A surface built from long helices poses a particular chemical problem: its nonpolar side chains lie in an extended strip, interspersed with charges, and a partner must cover the strip without leaving polar groups buried and unpaired. The target here, a WXG100 family type VII secretion target from uncultured Blautia sp., presents such a surface. All structures and binding effects below are computed, not measured.

The target sequence is: MARSAFEIQMDYRNAIRQADSLSEIARELKNTANSGLQDCMAQISTSWTGDNSRAYTQKCTTLKTNIVRSADKLQKTAETIRRIAKNTYDTEMNALSIMQR

The starting design, a 93-residue minibinder, is: MEEVEEAEDAEEEVEEAAQQTIRWVVEFAEIMESSDDDDDPLSDEARYYAFLVTKFFLDPAVSLLKTAEKLEDWISSLKKKERSSKRKRKKKK

The predicted pose of the binder on its target:
């Protein structure tokens, strides 16, 4: 029935939409770490001095590194979701084709 | 099937990333609050930029949690299809 094919297509499209969202989030996180966070750290170091400022800035440096690593992992996760979604779509559409013959 | 388990792992990775982002937000907020004392006061400018750093992670954390919810829905669909496939194989002659 058309509902079954439509539902298979919508499940695929929804999964790809989520994978694309993850990829965009990952790109934004890397951009934030390499530009926005770095600029904020520079301003904080100028405006606030002492041991607490240095401790906060050091944690931000560690965070920058961790954000980039997390972003790379999210990109890999997005590709995994795309692969699973494609395999599931192909399998279900093939099964539907067989049943209709 | 292995794809359902792999999809569950992917969703867990997304949720873990969201939780880690939230933990960073909380930790930075706590450091900022504890650093504002008589001996080492935050300037208004430093406070503003520390607030901006905290905000960098709230929007991504919310987005990751929403994505994890949608992925959970998708995984539920995968599980239904796995059960149907097993039932159909039992009916084959």

The binder lays two helices, joined by a loop, along the target. Each round mutates the reference, meaning the best design so far, and is compared with it.

Round 1 sets the E27W, A50V, W74I variant against the starting reference: the variant is predicted to bind more weakly. Binder W27 rests on target K59 but cannot make glutamate's salt bridge. In helix 2, V50 adds target I44 and W48 to its Y56 contact, while I74 leaves the tryptophan's patch of target A15, I81, I84 and A85 for Q18 and L22. The pose shifts, and the losses may outweigh the added packing.

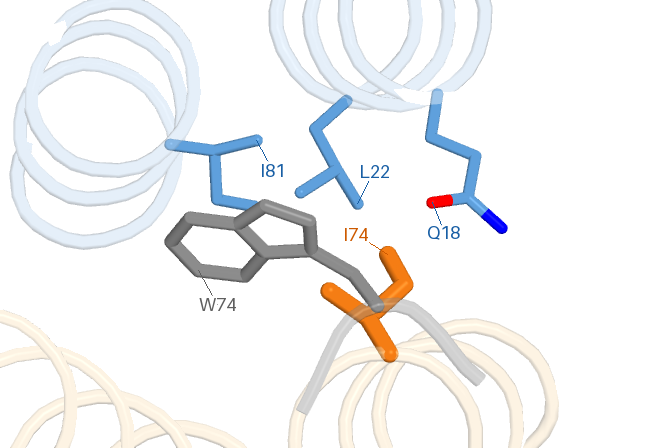
W74I near target Q18, L22 and I81, with the old binder laid onto the new pose, the old side chain gray, the new one orange and target residues blue. Throughout, dashed lines are the polar contacts of just the one model drawn; the discussion ignores those that don't recur across predictions.

Round 2 models E13D, which appears to impair binding severely. Aspartate, one methylene shorter, still forms a salt bridge from helix 1 to target K73, but the bridge between binder E6 and target R83 disappears. The shorter reach may strain the fit, although the contacts hardly explain so large an effect.

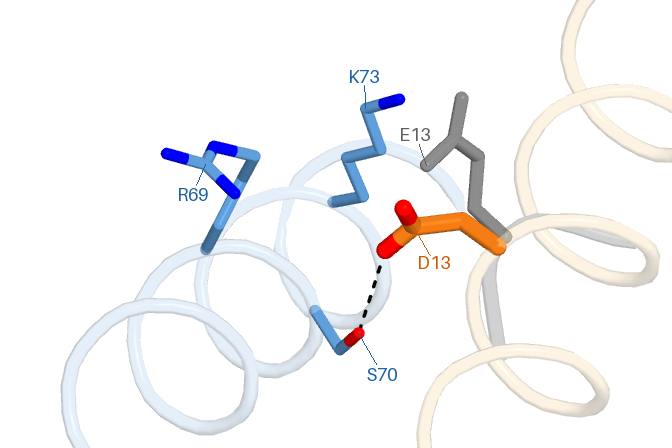
E13D beside target R69, S70 and K73, with the old binder laid onto the new pose.

In the F28K, P41Q, S63Y variant of round 3, predicted recognition of the target is far poorer than in the reference. Binder F28 normally lies against target Y56, K59, C60 and L63, while P41 grazes target W48 and S63 meets target I25. The variant cannot be placed reliably. A positive charge in the ring's largely nonpolar site is a plausible cause, but is not tested alone.

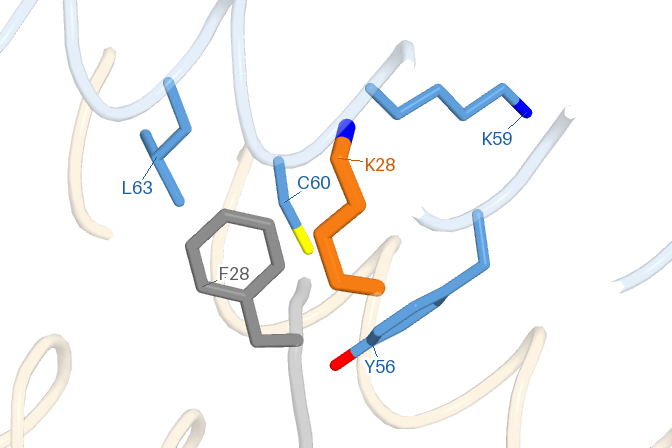
F28K with target Y56, K59, C60 and L63.

Introducing D40G, F56T and S63A in round 4 is expected to leave binding about the same, and the reference stands. The binder loop loses its hydrogen bond to target N52. Where binder F56 covers target T32, G36, L37 and C40, threonine reaches only T32, and A63 stays on target I25. A new hydrogen bond from binder E13 to target T77 may partly compensate.

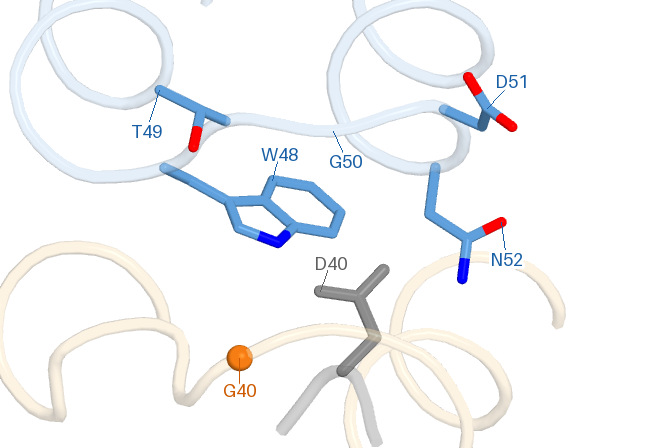
D40G beside the target segment from W48 to N52.

Round 5 compares K81I with the reference, and the variant is predicted to bind much more weakly. The binder lysine, far along helix 2, pairs with two target carboxylates, D11 and E92. Isoleucine still touches E92 but balances neither charge, and binder S77 also loses its hydrogen bond to target D11. This acidic end of the site seems to favor a positive partner.

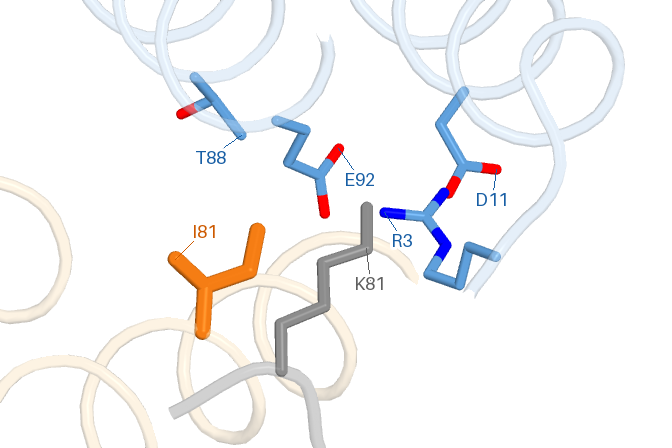
K81I with target R3, D11, T88 and E92.

The mutations modeled in round 6 are F28D, A46I and L78N, and they appear to impair binding greatly. In the reference, binder A46 sits against target S47 and W48, and L78 against target T88. No dependable pose emerges for the variant. As in round 3, a charge replaces the binder's F28 ring, suggesting that neither sign suits that site, though the other mutations may contribute.

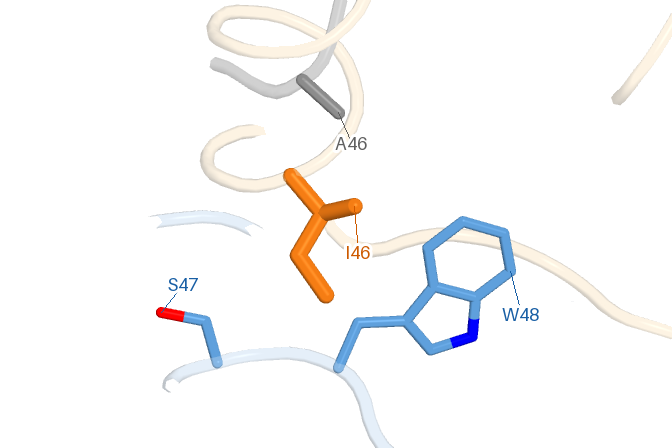
A46I beside target S47 and W48.

With W74H in round 7, computed recognition is much poorer than in the reference. The binder's broad indole spans target A15, I81, I84 and A85, whereas the smaller, more polar imidazole only brushes target Q18. Nearby, binder S77 and L78 lose target D11 and T88, respectively. Tryptophan probably anchors this whole stretch of helix 2.

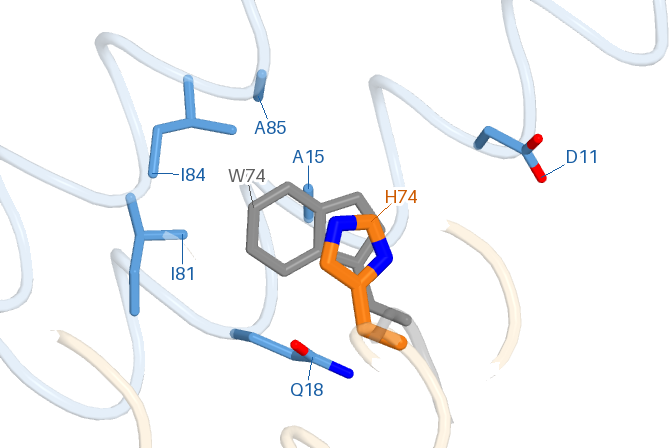
W74H among target A15, Q18, I81, I84 and A85.

Introducing A7W, L42V and V53Y in round 8 is predicted to leave binding roughly intact, and none is carried forward. Binder W7 reaches target A15, I81, I84 and A85, largely beyond alanine's range, and hydrogen-bonds to T88. Binder V42 keeps target W48. Binder Y53 retains target L37 and C40, adds I44 and Y56, and hydrogen-bonds to the M41 backbone. However, binder F28 and A50 lose target Y56, and E13 loses its salt bridge, so the added bulk may merely trade contacts.

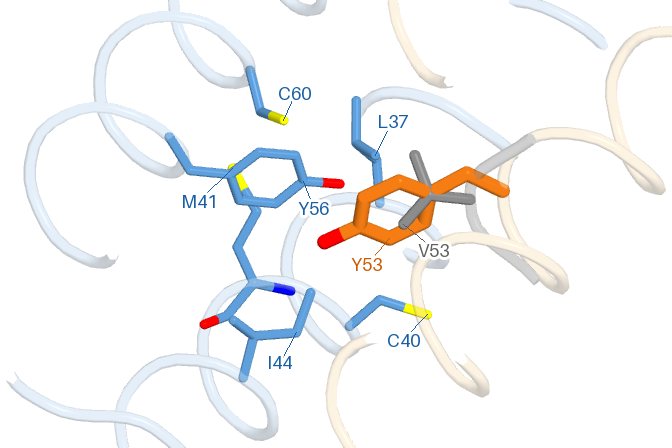
V53Y among target L37, C40, M41, I44 and Y56.

Round 9 sets A17P against the reference: predicted binding is weaker. The binder alanine only skims target S70 and L74, and proline makes no lasting contact. Lacking an amide hydrogen, proline may distort helix 1. Consistent with this, the pose shifts, and binder E6 and E13 lose their salt bridges to target R83 and K73.

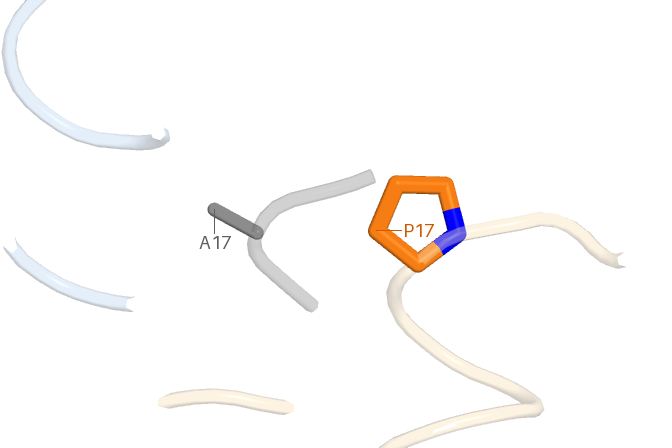
A17P, with the old binder laid onto the new pose and no target residue close enough to draw.

Round 10 models V14Y, S35V and L64W, which together appear to impair binding sharply. Binder position 14 moves from target L22 to L74, and position 64 exchanges target I25 for L29 and S70 while keeping L74. Binder V35 retains target W48 and N52. Two large rings now converge on one target leucine and may crowd the interface.

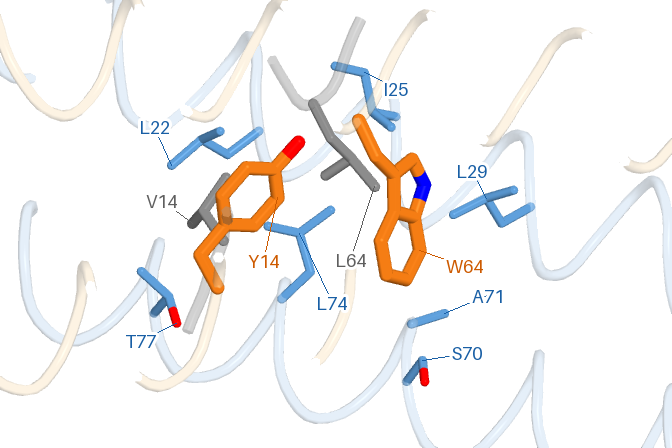
L64W and V14Y with target L22, I25, L29, S70 and L74.

In the P60I variant of round 11, predicted recognition is improved, and this design becomes the reference. Binder P60 touches only target L29; isoleucine also reaches T32 and I67. It brings more hydrocarbon to a mostly nonpolar patch and restores a backbone amide hydrogen within helix 2, and either could help. The pose shifts as well, with binder E6 exchanging its salt bridge to target R83 for a hydrogen bond to T80.

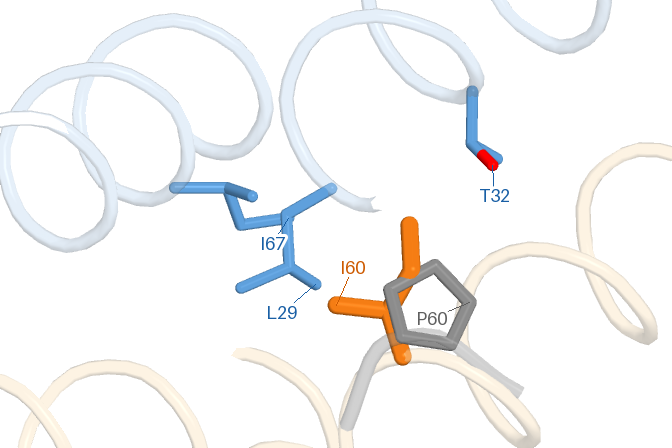
P60I with target L29, T32 and I67, the old binder laid onto the new pose.

Introducing T21W into this new reference in round 12 is expected to lower binding. The binder threonine lies at the edge of contact with target L63 and I67, while tryptophan settles against L29 and I67. Binder I60 already covers both, so the indole may compete for occupied space. The pose moves, and binder E3 and E6 lose their contacts with target T80.

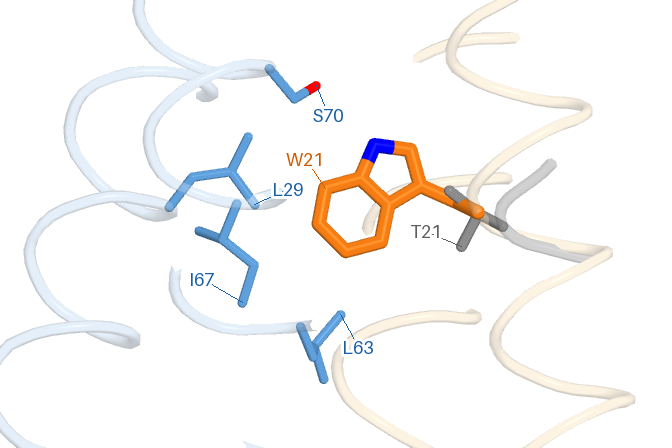
T21W near target L29, L63, I67 and S70, with the old binder laid onto the new pose.

Round 13 compares the W24F, P41W, F57W variant with the reference: it is predicted to bind far more weakly. Binder F24 keeps target Y56, K59 and L63 and adds C60, while W41 in the loop finds no steady partner. Binder W57 keeps target L37, C60 and L63 but trades I67 for K64. The larger ring may fit this central site poorly, although such modest changes do not fully explain the drop.

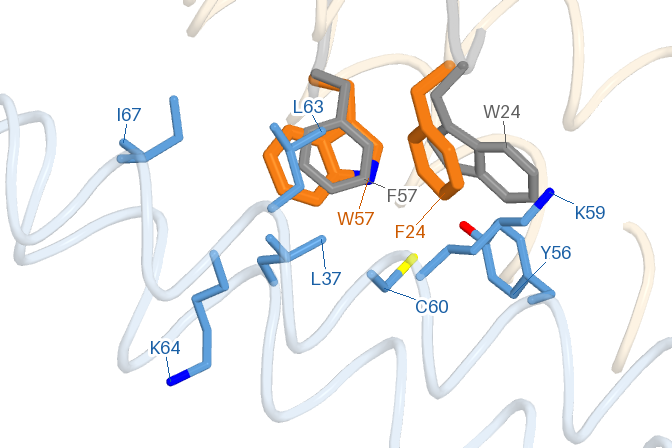
F57W and W24F among target L37, Y56, C60, L63, K64 and I67.

Modeled in round 14 are A10Y, Q20N and T67F, which appear to impair binding. Binder position 10 moves from target K73 to T77, and the shortened amide at position 20 no longer hydrogen-bonds to target N66. Binder F67 adds target L22, I25 and T77 to its L74 contact, yet binder E6 loses target T80 and L78 loses target I84. Local packing may come at the expense of the fit farther along.

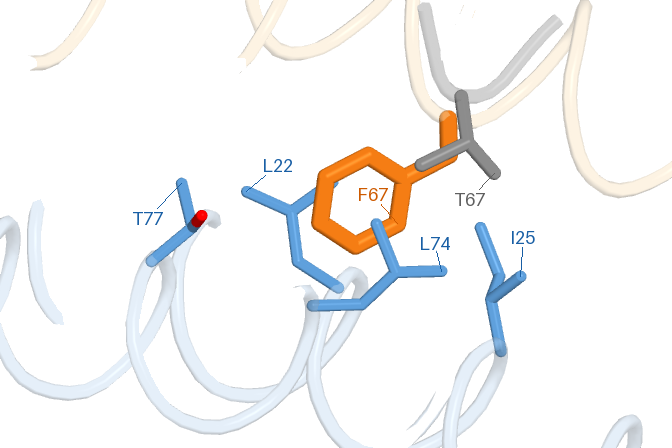
T67F with target L22, I25, L74 and T77.

In the F56S variant of round 15, computed recognition is poorer than in the reference. The binder's phenyl ring lies across target T32, G36, L37 and C40, where glycine leaves room for a flat group. Serine retains only L37, so lost nonpolar burial is the likely cost. Threonine carries no evident penalty in round 4, but it has an extra methyl, companion mutations and a different reference.

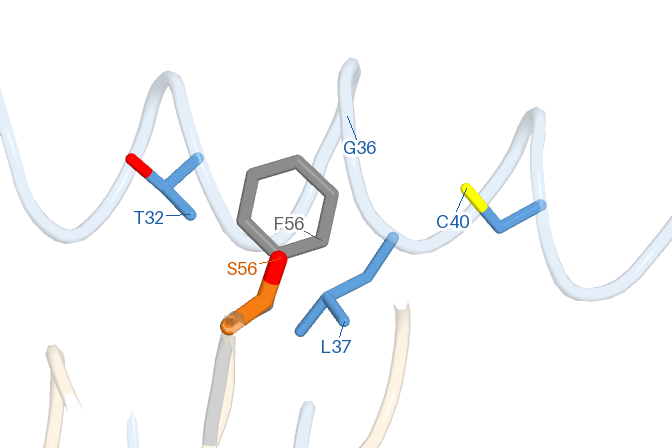
F56S beside target T32, G36, L37 and C40.

Introducing E13D, E27D and F56S in round 16 is predicted to lower binding greatly. In this reference, binder E13 pairs with target R69 and K73; D13 keeps only K73. Binder D27 loses the bridge to target K59, and S56 scarcely reaches target L37. The penalty exceeds that of F56S alone, suggesting, as round 2 does, that reach matters even when charge is conserved.

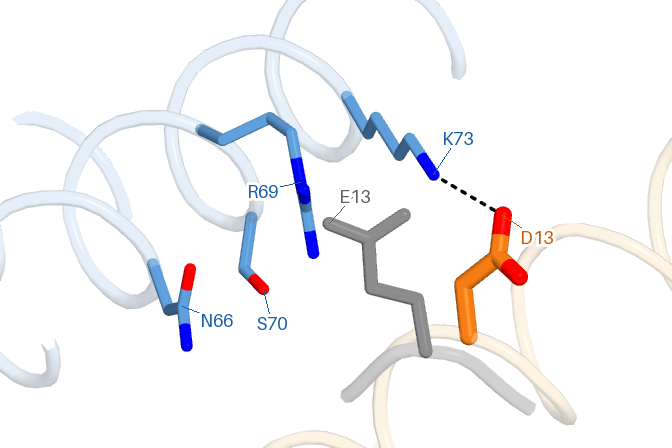
E13D with target N66, R69, S70 and K73.

Round 17 sets the E3D, W24D, A46L variant against the reference: it is predicted to bind more tightly, and all three mutations are kept. Binder D3 stays on target T80 and I84 and gains a salt bridge to R83. Binder D24 gives up the indole's contacts with target Y56 and K59 but retains L63. Near the start of helix 2, L46 reaches the nonpolar target I44 and W48, where alanine touches only S47. The new ion pair and packing may both help, but their shares cannot be separated.

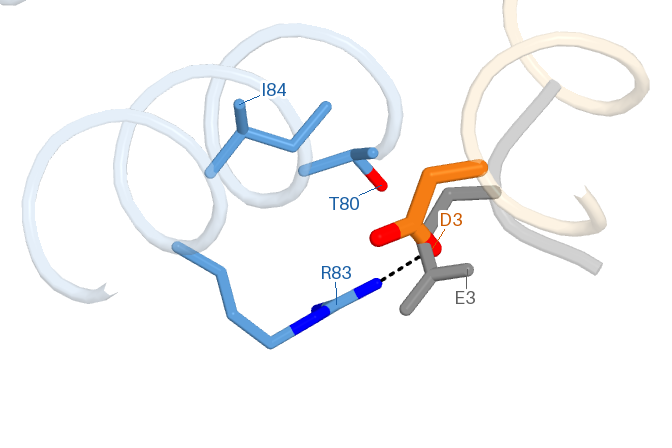
E3D with target T80, R83 and I84.

The best design overall by predicted binding carries E3D, W24D, A46L and P60I, and its interface is modeled with confidence. Its sequence is: MEDVEEAEDAEEEVEEAAQQTIRDVVEFAEIMESSDDDDDPLSDELRYYAFLVTKFFLDIAVSLLKTAEKLEDWISSLKKKERSSKRKRKKKK

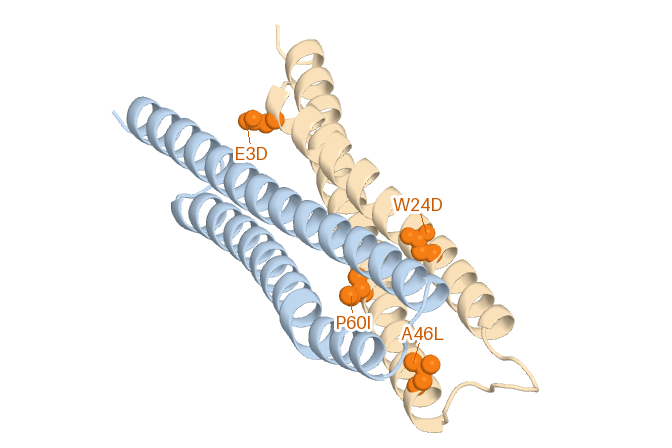
The whole final complex, with the target pale blue, the binder pale orange and side chains that differ from the start as orange spheres.

For this target, the predictions favor a long nonpolar binder face with aromatic anchors: F28 against target Y56 and L63, F56 over target G36, F57 against target L37 and I67, and W74 on target I81 and I84. Single mutations support the rings at binder positions 56 and 74; the evidence at 28 and 57 comes from combinations. Binder Y49, L52 and V53 extend this face around target C40. Aliphatic side chains complete it, with isoleucine at position 60 the only isolated gain and leucine at 46 part of a joint one.

Along the edges, the predictions favor complementary charges: binder acids at 3, 13 and 27 facing target R83, K73 and K59, with glutamate's length preferred at 13. Binder K81 matters in the starting pose, although it is not among the final contacts. They disfavor proline at helical positions 17 and 60, shrinking W74 and, less certainly, a charge at 28. They also give little reason to add large rings where the binder already covers the target, since new contacts there tend to displace existing ones.